The target is a carboxymuconolactone decarboxylase-like domain-containing protein.

Target sequence: MESLKEISPDFARYLIEFPFGDIYARPGLDLRQREIATIAALTALGNARPQLEVHIAAGLNVGLSQQEIIEIVMQMAVYAGFPAAINGLNAAKTVFDRHPTS

Starting nanobody, numbered sequentially along the chain: QVKLEESGGGLVQAGGSLRLSCAASERIDDAITDAWFRQAPGAEREFVAVIYRQYGATYYADSVKGRFTISRDNAKVTVYLQMNNLKREDTAVYFCAVSLIFGRISDPENYAYWGQGTQVTVSS

Backbone model:
Amino acid sequence: MESLKEISPDFARYLIEFPFGDIYARPGLDLRQREIATIAALTALGNARPQLEVHIAAGLNVGLSQQEIIEIVMQMAVYAGFPAAINGLNAAKTVFDRHPTS
Amino acid sequence: QVKLEESGGGLVQAGGSLRLSCAASERIDDAITDAWFRQAPGAEREFVAVIYRQYGATYYADSVKGRFTISRDNAKVTVYLQMNNLKREDTAVYFCAVSLIFGRISDPENYAYWGQGTQVTVSS
């Protein structure tokens, strides 16, 4: 426990700075495009449903439509198989059902 | 509409402590981060602290590391900023903010919701 406290500040910085600051902020892709890639990757991995749901919600909030997210997830059936795509669609439905309307 | 309300500000002597609270009028299910910013007179709004909701990871501006602690309550409706060993330089209006997107945490433009601010004044 004590030896990990010094690692925890660096890990917390990496967890926030690398995805948010170092990768997502790079000018080559906008945040919409970043979330397309992230949703695809998490769907294909198939073992990170909490993170997939967070990123589906973030995708909607940067301007992806529900239909665009469905298309991204369905495309993963080609590369990761139907079970991963079905699980991704279920995660998307969970987010869509509880997504605040504005 | 979701509203954020800060409380706990006030006048405190240097070396003292304050605890700021930020309450949301309703749960924000899409929230990714909760953050505190501050703005001194004549200055730009600057980042103070952030907590990432999914993992509980925290990050602090260098000027407040080791003195300030951001946290959330168990009900996940209130965000706190515990400020210890306060210095005159900490005098500012403090704002809580919530982001719904992934982006640079120090950039105020990435935050969708803001409180009205609470004044913290540190006397010599």

All structures and changes in binding described here are computed, and none has been measured.

The first mutant, T33A/Q54L, is expected to be a weaker binder than the starting design. In the nanobody, T33 (CDR1) rests against target F20, and Q54 (CDR2) hydrogen-bonds to the backbone of target P50. Alanine offers less surface and leucine cannot make that bond, but the mutant cannot be placed reliably, so the cause stays open.

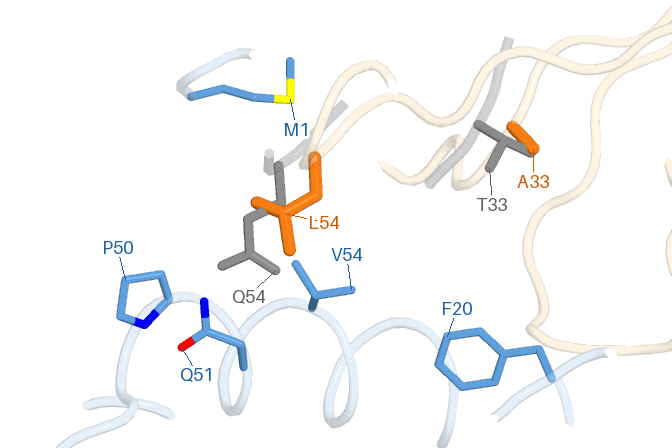
T33A/Q54L near target F20, P50, Q51 and V54, with old side chains gray, new ones orange and target residues blue. The close-ups each come from a single predicted structure, whose polar contacts are dashed; a bond that most other predictions lack is treated as absent in the text.

With D29E/Y55R, predicted affinity falls. D29 in CDR1 only grazes target R98, whereas Y55 in CDR2 lies against target L15 and hydrogen-bonds to Q51. The mutant has no dependable model. Putting a charge where an aromatic ring meets leucine is a plausible cost, though the edits are not separated.

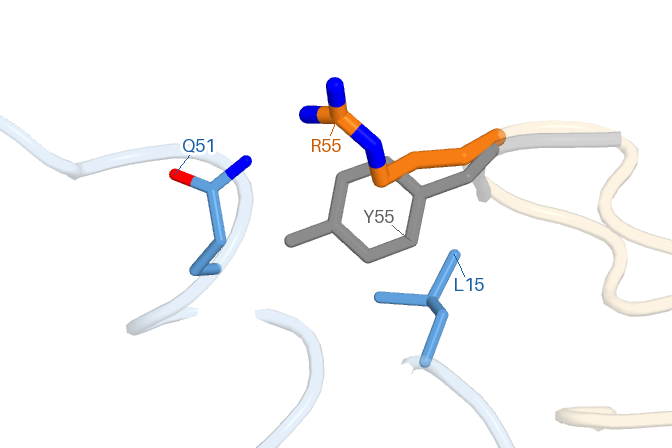
Y55R laid onto the earlier design's pose, beside target L15 and Q51.

D30S gives a large predicted loss. This CDR1 aspartate contacts target A57 and H99 and hydrogen-bonds to N61 and H99. Serine is shorter and uncharged, so it probably cannot sustain those bonds, although the mutant's binding mode is uncertain.

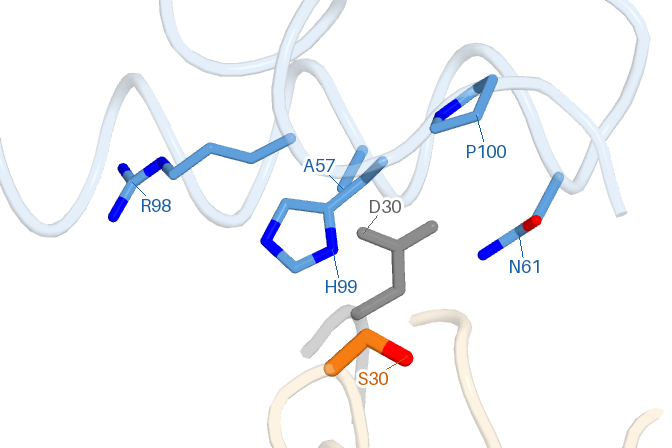
D30S with target A57, N61, R98 and H99.

G103V/R104V, in CDR3, is predicted to bind far more weakly. Both original residues skim target F20, and R104 also brushes G21 and A25. No trustworthy pose emerges, and such light contacts explain little. Adjacent branched valines may restrict a loop that relies on glycine's flexibility.

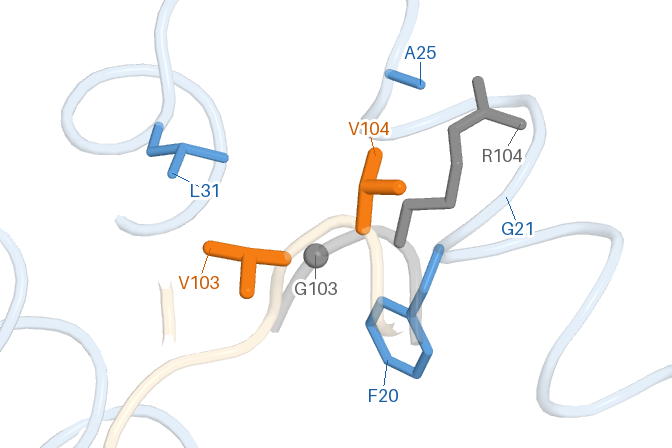
G103V/R104V near target F20, G21, A25 and L31.

Y59I leaves predicted affinity about the same and is not kept. The CDR2 tyrosine lies across target R13, I16 and E17. Isoleucine retains I16 and E17, while nanobody I105 loses contact with target F20. The aromatic ring seems dispensable here.

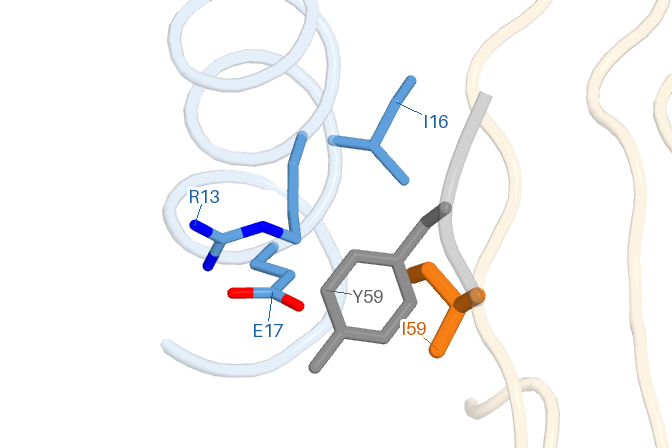
Y59I against target R13, I16 and E17.

F102L is a much poorer predicted binder. F102 in CDR3 sits among target F20, Y24, V54, H55 and A58, a largely hydrophobic pocket. The leucine mutant cannot be positioned with confidence. Its shorter, forked side chain may fit the pocket badly despite being nonpolar.

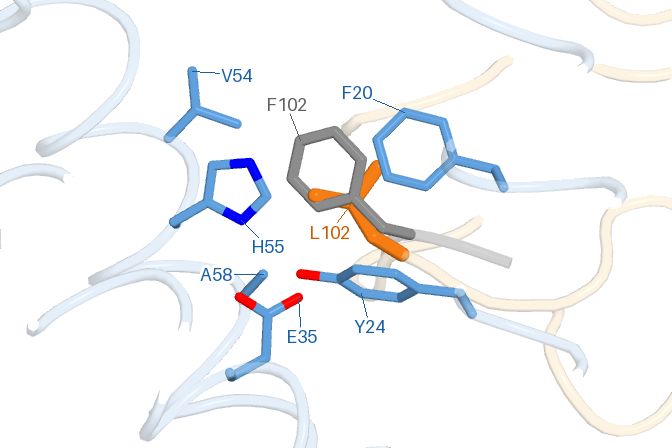
F102L among target F20, Y24, V54, H55 and A58.

Predicted affinity rises with Y59M/I105W, which replaces the start as the best design so far. M59 touches target R13 and E17 but gives up I16. In CDR3, I105 contacts target I16 and F20, whereas W105 spans I16, E17 and G21. Nanobody R104 also settles against target G21, and Y52 leaves target F20. Broader coverage of this helix may help, but neither edit can be credited alone.

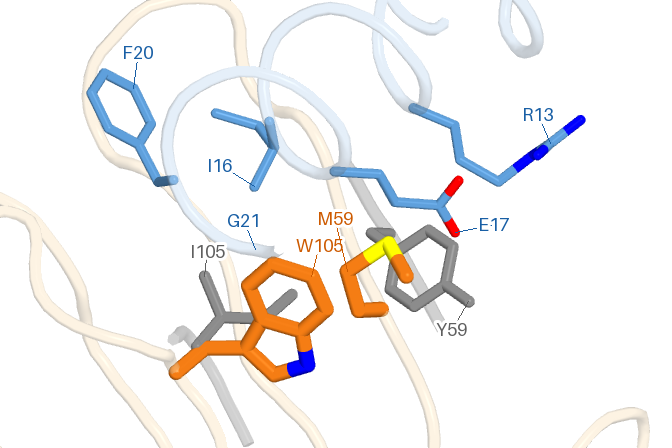
Y59M/I105W with target R13, I16, E17, F20 and G21.

On that background, Q54L/W105I brings a further predicted gain and is carried forward. Q54, by now against target M1 and V54, becomes a leucine against Q51 and V54, and the restored I105 returns to target I16 and F20. Nanobody I32 gains target F20 and V54, and D29 gains R98, while the M59 contact with target R13 and the R104 contact with G21 go. Leucine plausibly completes a nonpolar cluster with I32. Since Q54L is also in the first mutant, its effect may depend on the edits around it.

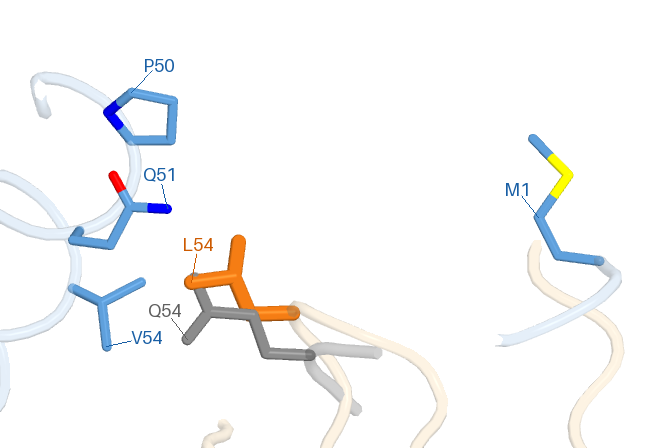
Q54L beside target M1, P50, Q51 and V54.

Y55W/G103A causes a steep fall in predicted affinity. Tryptophan keeps the tyrosine's contacts with target L4 and L15 but loses Q51, hydrogen bond included. A103 only brushes target F20 and L31. The backbone of nanobody L100 gains a hydrogen bond to target N61, but D30 loses a salt bridge to R98, and I32 leaves F20 and V54. Either the missing hydroxyl or a stiffer CDR3 could be responsible.

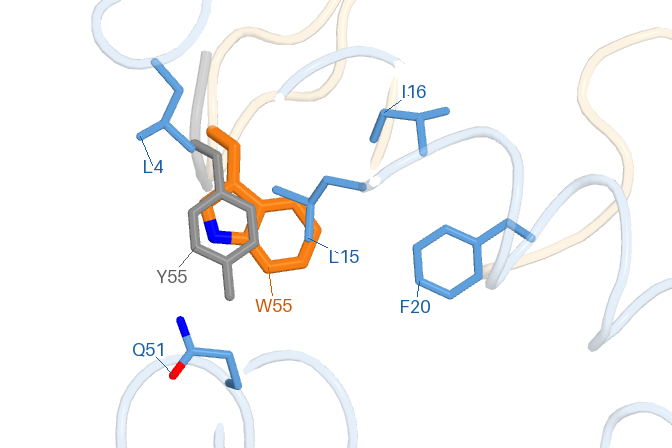
Y55W near target L4, L15 and Q51.

Y52M/L54E is predicted to bind more weakly than the best design so far. In CDR2, M52 preserves the tyrosine's contacts with target I16 and F20, but E54 hardly reaches P50, Q51 and V54. Nanobody I32 loses target V54, and the salt bridge from D30 to target R98 disappears. A carboxylate probably suits this nonpolar spot poorly, though Y52M may contribute.

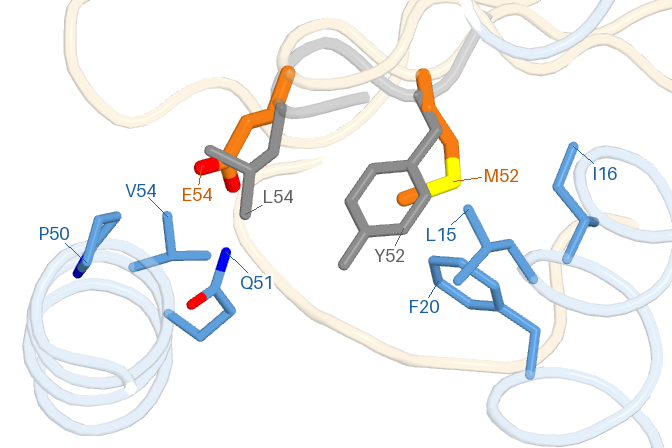
Y52M/L54E with target I16, F20, P50, Q51 and V54.

L54Y alone is a poorer predicted binder. Tyrosine holds on to target V54 but not Q51. Nanobody I32 parts from target F20 and V54, and D29 from R98, suggesting that the larger ring displaces nearby CDR1.

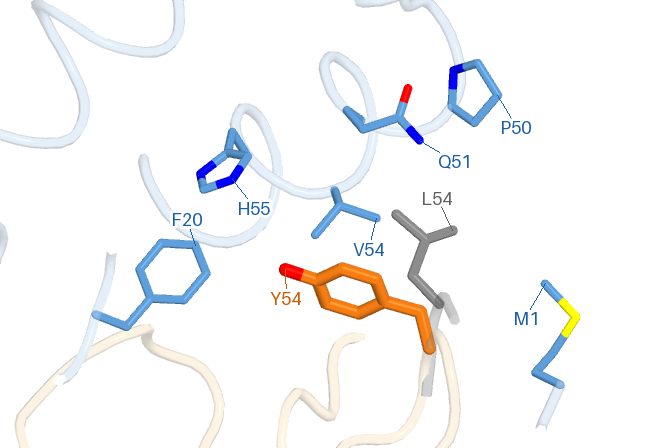
L54Y near target F20, P50, Q51 and V54.

L54F also comes out as a predicted loss. Phenylalanine keeps target Q51 and V54 and adds P50, yet nanobody I32 loses F20 and V54, and T33 loses F20. Both aromatic replacements cost CDR1 contacts, which points to bulk as the problem more than to tyrosine's hydroxyl.

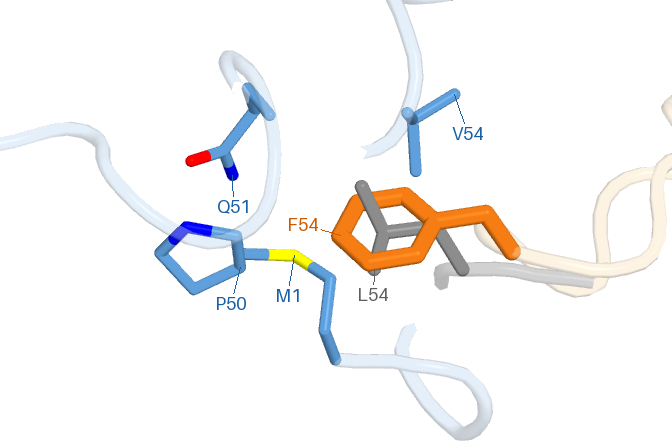
L54F against target P50, Q51 and V54.

F102M is predicted to bind more tightly and becomes the best design so far. Methionine stays against target F20, Y24 and H55 but lets go of V54 and A58, and nanobody Y55 loses target L4. These lost contacts do not explain the gain. A long, flexible, unbranched chain may settle into the pocket more comfortably than either a rigid ring or leucine's fork.

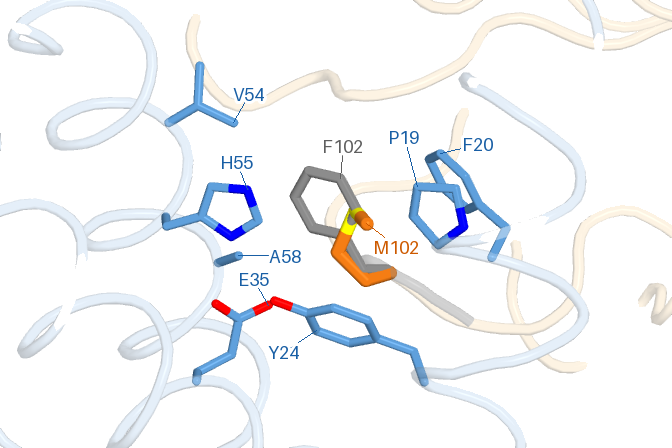
F102M among target F20, Y24, V54, H55 and A58.

D29W/T33V/M59L is expected to be a stronger binder, and all three edits are kept. W29 takes over the contact with target R98, where an indole could favorably face the positive charge. V33 meets target F20 with a methyl in place of threonine's hydroxyl, and L59 adds target R13 to I16 and E17. The backbone of nanobody L100 gains a hydrogen bond to target N61, while D30 leaves target A57. Each edit's share is unknown.

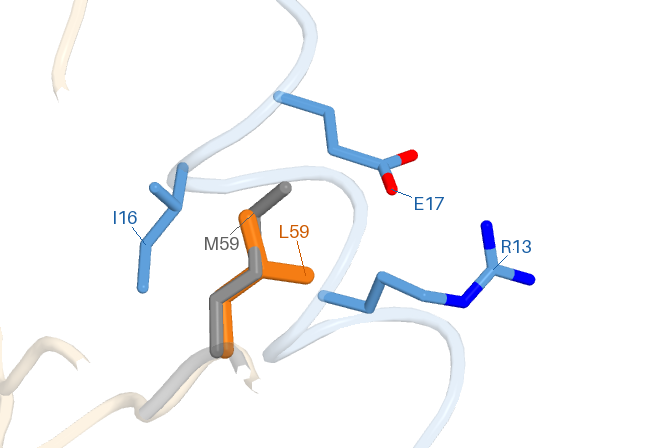
M59L against target R13, I16 and E17.

Predicted affinity falls with D30E/R104K, although both charges are preserved. D30 hydrogen-bonds to target N61, whereas the longer E30 only skims A57, N61 and H99. R104 hydrogen-bonds to the backbone of target G21, whereas K104 merely grazes F20. Side-chain geometry seems to matter at one or both positions.

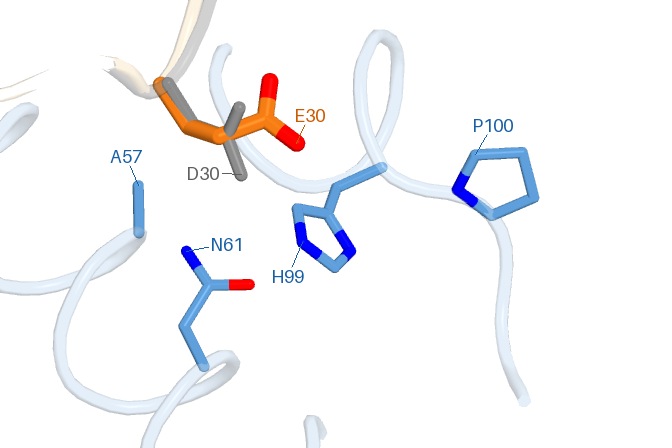
D30E near target A57, N61 and H99.

D30G/L54F is expected to be a far weaker binder. G30 still hydrogen-bonds to target N61 through its backbone, and F54 touches target P50, Q51 and V54 just as leucine does. However, nanobody I32 loses target V54, Y52 loses L15 and M102 loses P19. The drop is larger than for L54F alone on an earlier background, which hints that removing the aspartate adds to the cost.

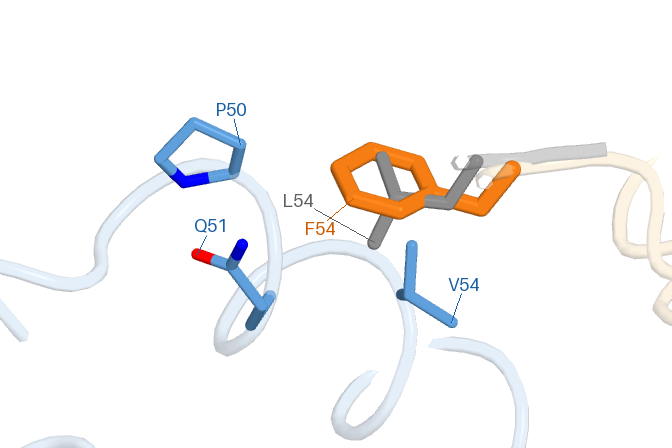
L54F beside target P50, Q51 and V54.

Y52R/A57K/T58G, all in CDR2, produces a large predicted loss. Nanobody Y52 covers target L15, I16 and F20, nanobody A57 nestles against target A12 and I16, and T58 lightly touches target K5 and I16. The mutant has no reliable bound arrangement. Long, charged side chains likely clash with this hydrophobic face, and glycine may loosen the strand.

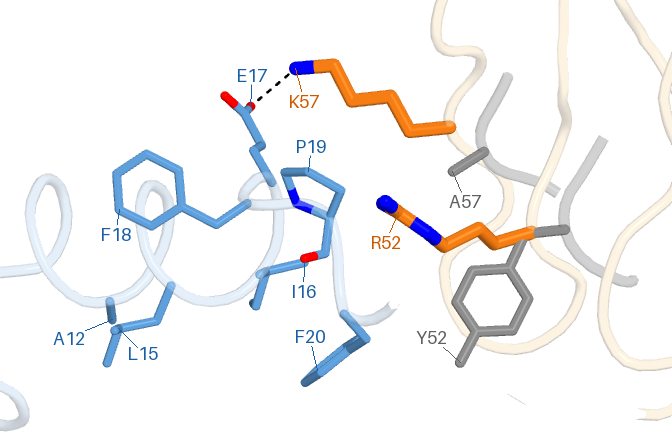
Y52R/A57K near target A12, L15, I16 and F20.

The best design overall carries D29W/T33V/Q54L/Y59L/F102M. It is predicted to bind far more tightly than the start, and its interface is modelled with confidence.

Final sequence: QVKLEESGGGLVQAGGSLRLSCAASERIWDAIVDAWFRQAPGAEREFVAVIYRLYGATLYADSVKGRFTISRDNAKVTVYLQMNNLKREDTAVYFCAVSLIMGRISDPENYAYWGQGTQVTVSS

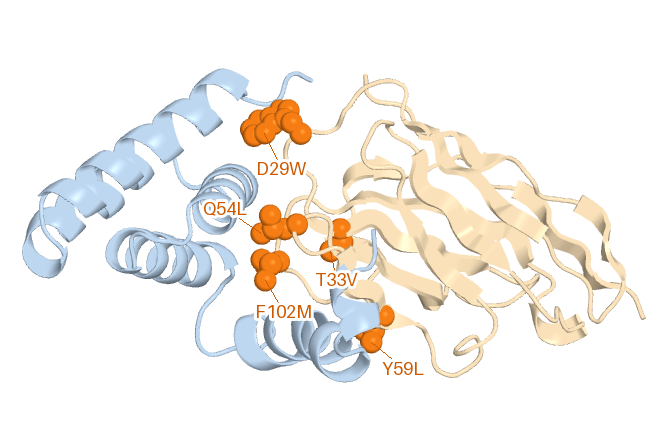
The final complex, with the target pale blue, the nanobody pale orange and side chains that differ from the start as orange spheres.

The predictions favor a binder that covers the target's hydrophobic face around L15, I16 and F20 with well-fitted, uncharged side chains. Nanobody I32, V33, V50, Y52, A57 and I105 do this in the final model, with L59 alongside, where a ring appears unnecessary. Shape matters as much as hydrophobicity: methionine is favored at nanobody position 102, against target F20, Y24 and H55, and leucine at position 54, against target P50, Q51 and V54.

Around that core, the predictions favor keeping the hydrogen bonds from nanobody D30 to target N61, Y55 to target Q51, and R104 to the backbone of target G21, with W29 accommodated against target R98. They disfavor leucine at nanobody position 102, aromatic rings at 54, and replacing D30. Charges on the hydrophobic face of CDR2 and replacements of G103, Y55 or R104 also look best avoided, though that evidence comes only from combined edits.